Interface changes in a minibinder against a Methylosinus VapC toxin

The target is a type II toxin-antitoxin system VapC family toxin from an unclassified Methylosinus.

Target sequence: MILDTHVVLWWMLGEPRLPPEAVETIAKQPALFVSVASVWEFEIKSASGRLPGNIDFLEAVAALRCELLSIDAEDAVVAARLPPHHGDPFDRMIIAQARHRDLTIATHDRAFDRYATPILCV

Starting binder sequence: NVKEKKKEVKKKIKELKKEVKGKSKEVKKFYRRLVKWFKIFSKDELTLNVMLFMIKYLEKMIKSQ

All structures and binding differences described here are computed predictions, not measurements.

The first candidate is R33H+E45H+N49S, and its in silico affinity falls far below that of the starting design, which remains the running best. Originally, binder R33 pairs with target E15 and hydrogen-bonds to the L13 backbone, binder E45 pairs with target R65, and binder N49 bonds to the target's A63 backbone. The variant has no reliable pose. Shorter, largely neutral side chains probably cannot keep these links, but no single change can be blamed.

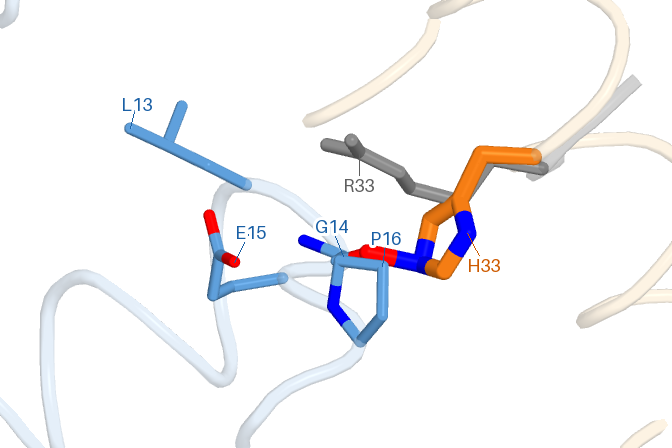
R33H near target L13, G14, E15 and P16, with the old side chain gray, the new one orange and target residues blue. Dashes in these pictures mark polar contacts in a single prediction; a bond that most other predictions lack is treated as absent in the text.

In the computed complex, the M54F variant binds much less favorably than the running best. M54, on the binder's third helix, lies against target L13 and G14. The variant cannot be placed with confidence, which suggests that a rigid ring fits poorly where flexible methionine follows the surface.

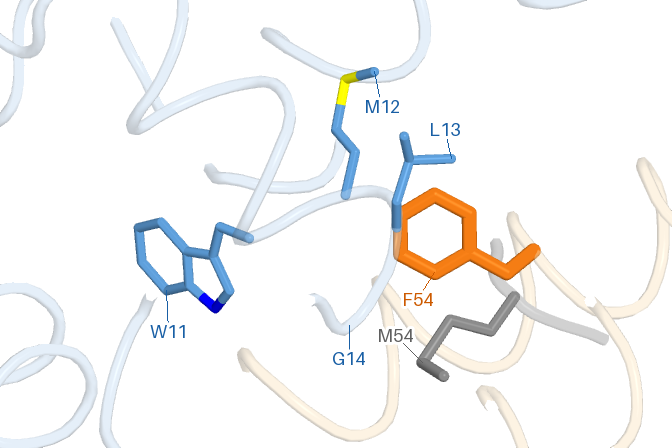
M54F beside target W11, M12, L13 and G14.

E45Y is a predicted regression from the running best. The salt bridge from binder E45 to target R65 disappears, and tyrosine finds no lasting partner. Binder K5 also ceases to sit near the like-charged R65, but any relief apparently fails to repay the lost charge pair.

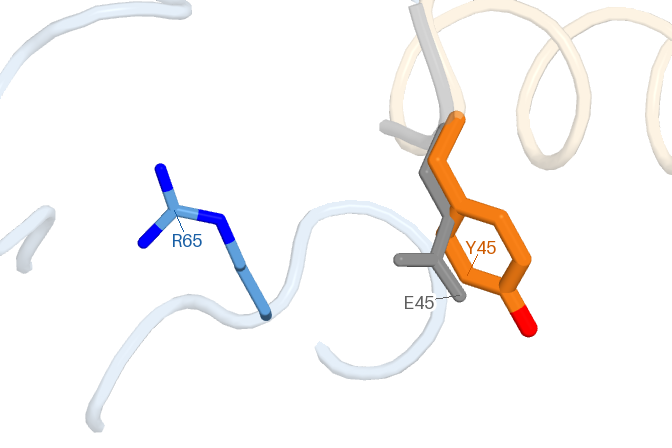
E45Y with target R65.

Modeling suggests that F53E greatly loosens binding relative to the running best. Binder F53 rests on target M12, E59 and A60, whereas the variant yields no dependable arrangement. Glutamate removes the nonpolar ring and would bring a negative charge close to target E59, both plausible penalties.

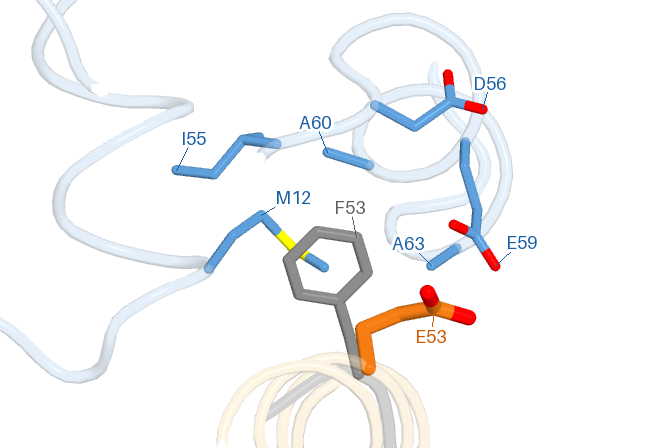
F53E laid onto the earlier design's pose, with target M12, I55, D56, E59, A60 and A63.

The binder bearing W37H+E45D+V50Y is expected to engage the target far less tightly than the running best. Beforehand, binder W37 contacts target W11, G14 and V23, binder E45 reaches target R65, and binder V50 sits against target W11 and M12. The new contacts are unresolved. Tyrosine may crowd the valine site and aspartate may shorten the reach to R65, though neither effect is separable from the loss of tryptophan.

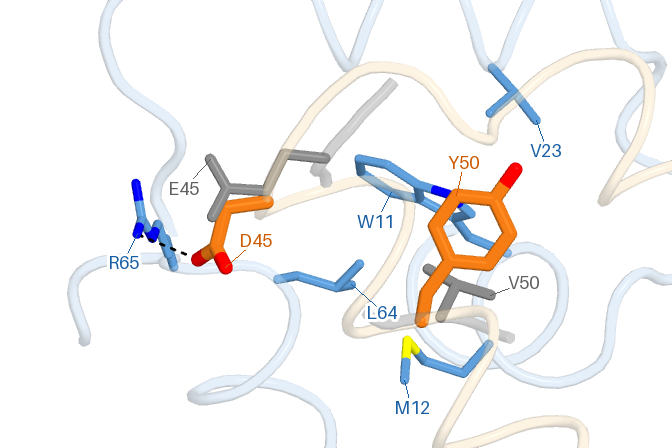
V50Y and E45D with target W11, M12, V23, L64 and R65.

In silico, the F53Y variant's affinity declines sharply relative to the running best. Only a hydroxyl is added to the ring that covers target M12, E59 and A60, yet no trustworthy pose results. Together with F53E, this suggests that the site has little tolerance for a polar group.

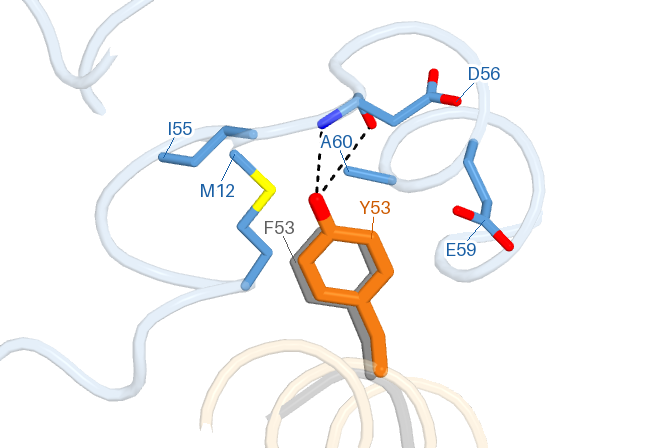
F53Y among target M12, I55, D56, E59 and A60.

Modeled with the target, R33M+E45R+N49F binds far less favorably than the running best. The changes remove the binder groups that link to target E15, R65 and the L13 and A63 backbones, and the variant's placement is uncertain. Binder R45 could also repel target R65, although its share of the loss is unknown.

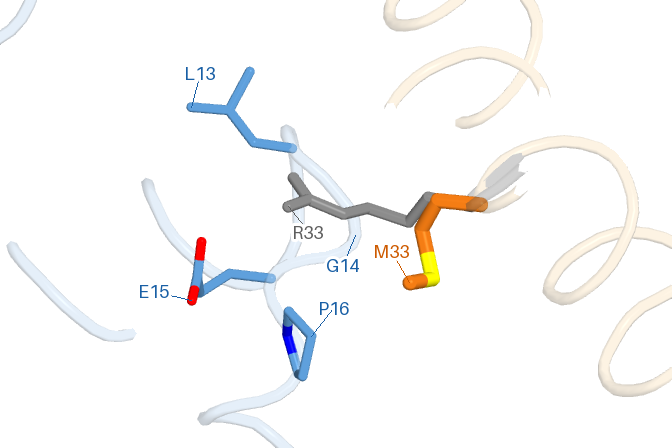
R33M superimposed on the earlier design's pose, with target L13, G14, E15 and P16.

W37F brings essentially no predicted difference from the running best and is not retained. W37, on the binder's second helix, contacts target W11, G14 and V23 and hydrogen-bonds to the G14 backbone. Phenylalanine keeps only the packing against G14, while binder R33 gains contact with target P16. The tryptophan may therefore contribute less than its footprint implies.

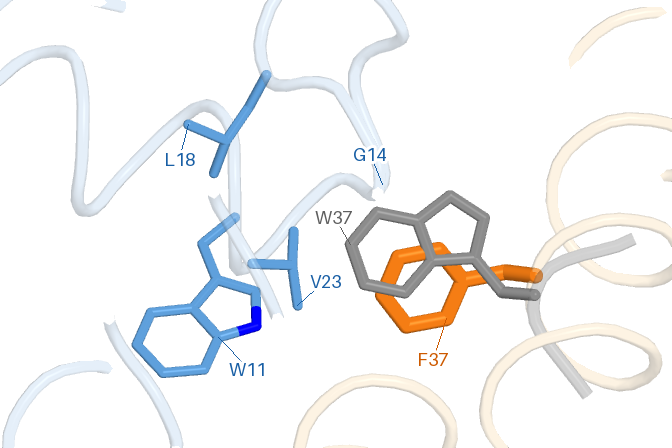
W37F beside target W11, G14, L18 and V23.

The model indicates that E45L+V50I+Y57W weakens binding greatly versus the running best. The original residues meet target R65, target W11 and M12, and target L13 and I55, respectively, and the variant has no well-defined bound position. Lost charge pairing or extra bulk at either nonpolar site could be responsible.

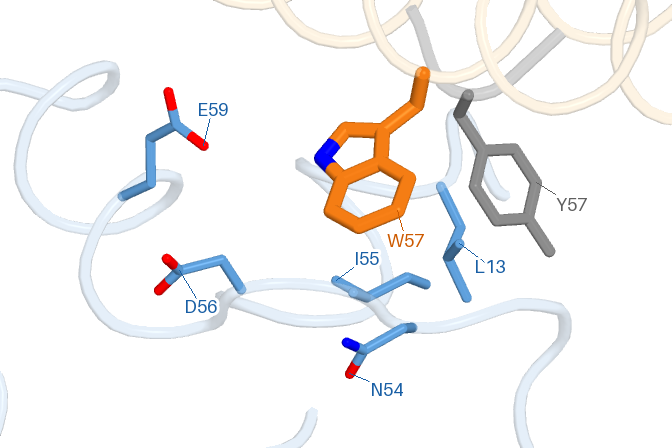
Y57W with target L13, N54, I55, D56 and E59.

With D44T+F53G+K56E, the binder is predicted to hold the target much less tightly than the running best does. Binder D44, in a loop, only grazes target A27, but binder F53 covers the patch around target M12 and binder K56 forms a salt bridge with target E59. No credible pose emerges. Glycine removes the ring and can destabilize a helix, while glutamate could turn attraction into repulsion, so several causes are plausible.

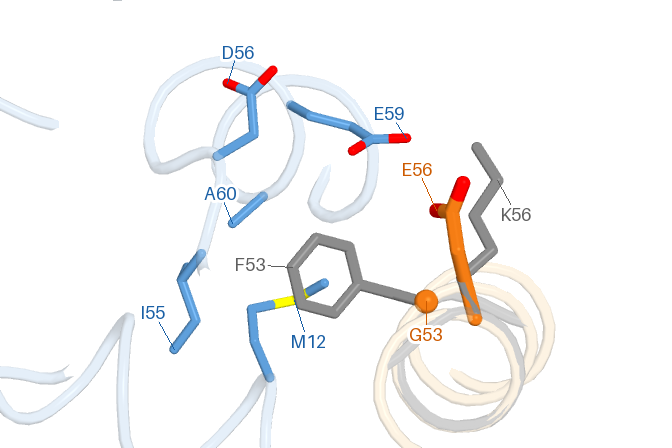
F53G and K56E laid onto the earlier design's pose, with target M12, I55, D56, E59 and A60.

The W37Q variant's computed affinity improves over the running best, and this change is carried forward. Glutamine stays against target G14 but gives up tryptophan's backbone hydrogen bond and its contacts with target W11 and V23. Phenylalanine keeps the same G14 contact without a gain, so the contacts do not explain the result. A flexible polar side chain may simply suit the edge of this target loop better.

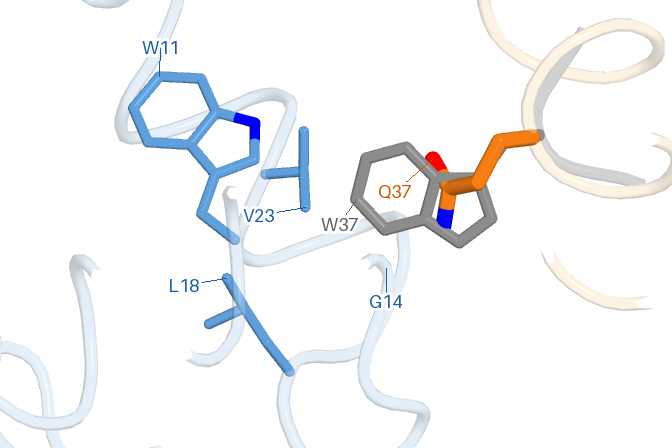
W37Q beside target W11, G14, L18 and V23.

In the modeled complex, E45M+Y57W+K60V binds much less favorably than the running best, now the W37Q design. In that design, binder E45 pairs with target R65, binder Y57 lies on target L13, N54 and I55, and binder K60 brushes target N54. The variant's contacts cannot be assigned reliably. It shares Y57W and the loss of E45 with an earlier unfavorable candidate, but neither isolates the tryptophan's effect.

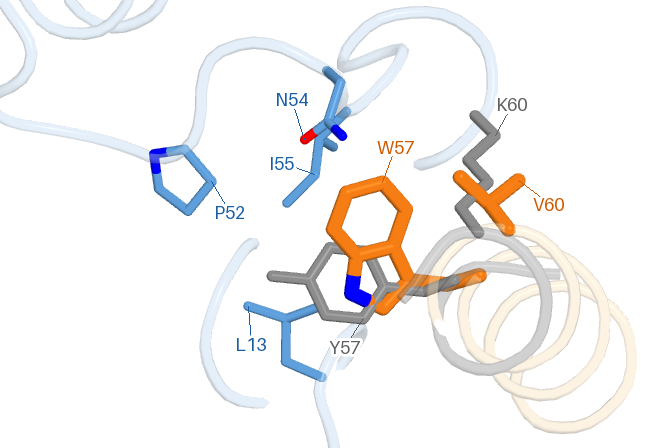
Y57W and K60V with target L13, P52, N54 and I55.

R33M alone is a large predicted step back from the running best. Binder R33 lies against target E15 and forms a salt bridge with it, whereas methionine only skims target L13 and G14. Methionine is also long and flexible, so arginine's charged tip is probably what matters.

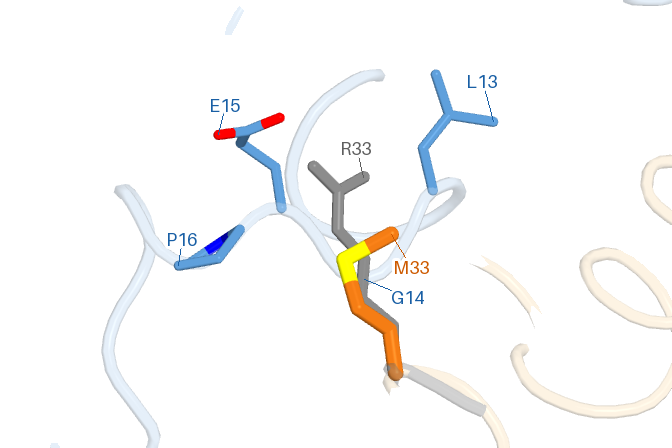
R33M near target L13, G14, E15 and P16.

The modeled complex suggests that Q37R+T47H+M51L tightens binding, and this candidate becomes the running best. Where Q37 only rests on target G14, binder R37 also hydrogen-bonds to the backbone of target G14, E15 and L18. Binder T47 lightly touches target V23, and H47 extends this slight contact to target W11 and A27. Neither residue at binder position 51 makes a persistent contact, while binder K60 gains a hydrogen bond to the target's N54 backbone. Arginine can donate to several backbone carbonyls at once, making it a plausible source of the gain, but the three changes are not tested separately.

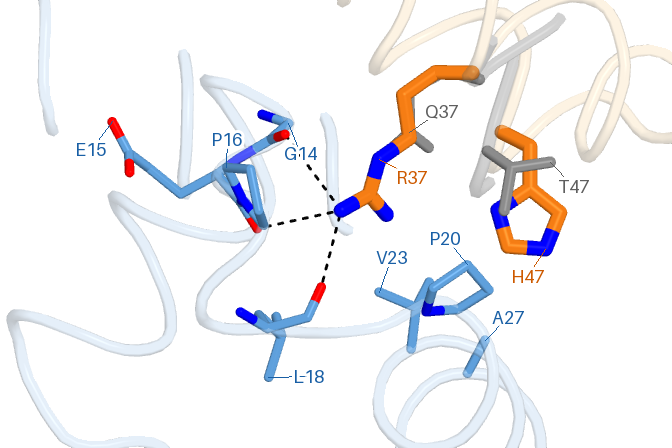
Q37R and T47H with target G14, E15, P16, L18, P20, V23 and A27.

The binder bearing K12N is expected to engage the target about as tightly as the running best, and the change is not kept. Neither lysine nor asparagine at this site on the binder's first helix contacts the target consistently, which fits the neutral outcome.

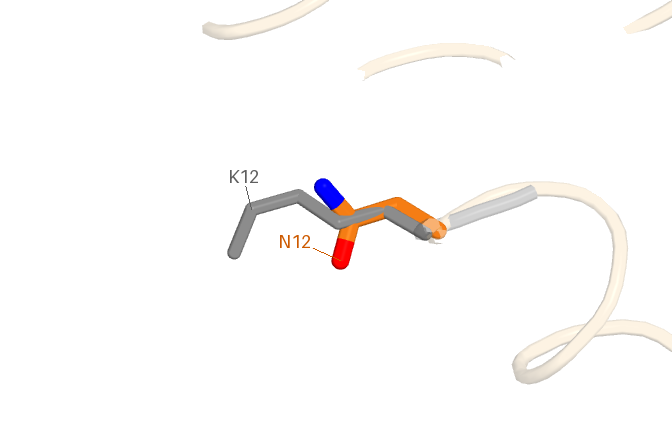
K12N, with no target residue close enough to be drawn.

In silico, the K36R variant's affinity is on par with the running best, which stays in place. Although it neighbors binder R37, position 36 has no stable contact with the target before or after, and the positive charge is preserved.

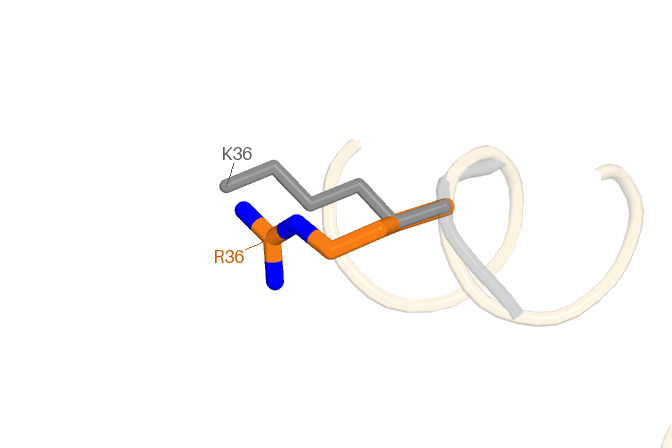
K36R, with no target residue within drawing range.

In the computed complex, Y57F binds about as favorably as the running best and is not adopted. Phenylalanine keeps tyrosine's contacts with target L13 and I55 and adds target N54. The ring appears to do the work, with the hydroxyl dispensable.

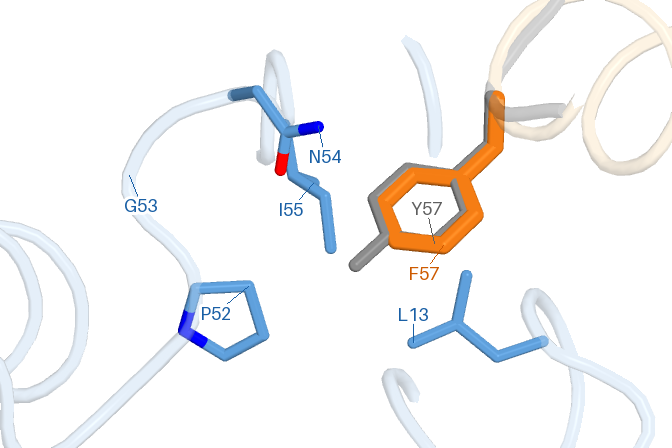
Y57F beside target L13, P52, G53, N54 and I55.

The best design overall carries W37R+T47H+M51L relative to the start. It is predicted to bind far better than the starting design, and its interface is modeled with confidence.

Final binder sequence: NVKEKKKEVKKKIKELKKEVKGKSKEVKKFYRRLVKRFKIFSKDELHLNVLLFMIKYLEKMIKSQ

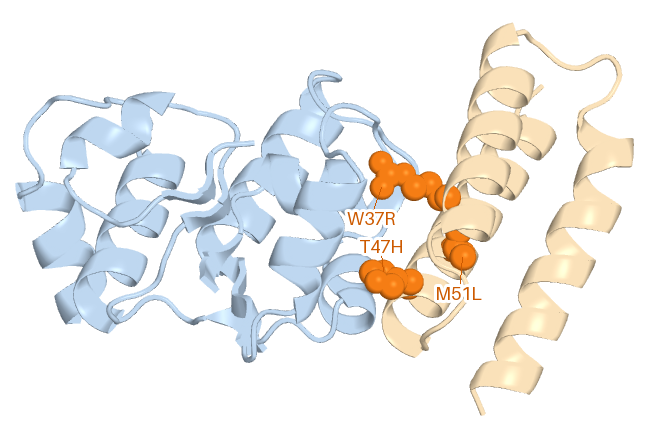
The whole final complex, with the target pale blue, the binder pale orange and side chains that differ from the start as orange spheres.

The predictions favor a closely fitted nonpolar face on the binder's third helix. Binder L46, V50, F53, M54 and Y57 cover a target surface that includes W11, M12, L13, I55, A60 and L64, while binder F30 meets target L13 and binder I40 and F41 meet target P20. Single changes support phenylalanine at position 53, methionine at 54, and either tyrosine or phenylalanine at 57. Larger residues at 50 and tryptophan at 57 appear only in unfavorable combinations, so the case against them is weaker.

Around that face, the predictions favor long, charged side chains: arginine at binder position 33 for target E15, and arginine at 37, introduced together with H47 and L51, for the backbone of the target loop from G14 to L18. Glutamine at 37 also fares better than tryptophan. Binder K56 and K60 reach target E59 and the N54 backbone, though neither is tested alone. Glutamate is preferred to tyrosine at binder position 45, although its salt bridge to target R65 is not among the final contacts. The changes to avoid are removing the charge at binder position 33, adding polarity at 53 and placing a rigid ring at 54.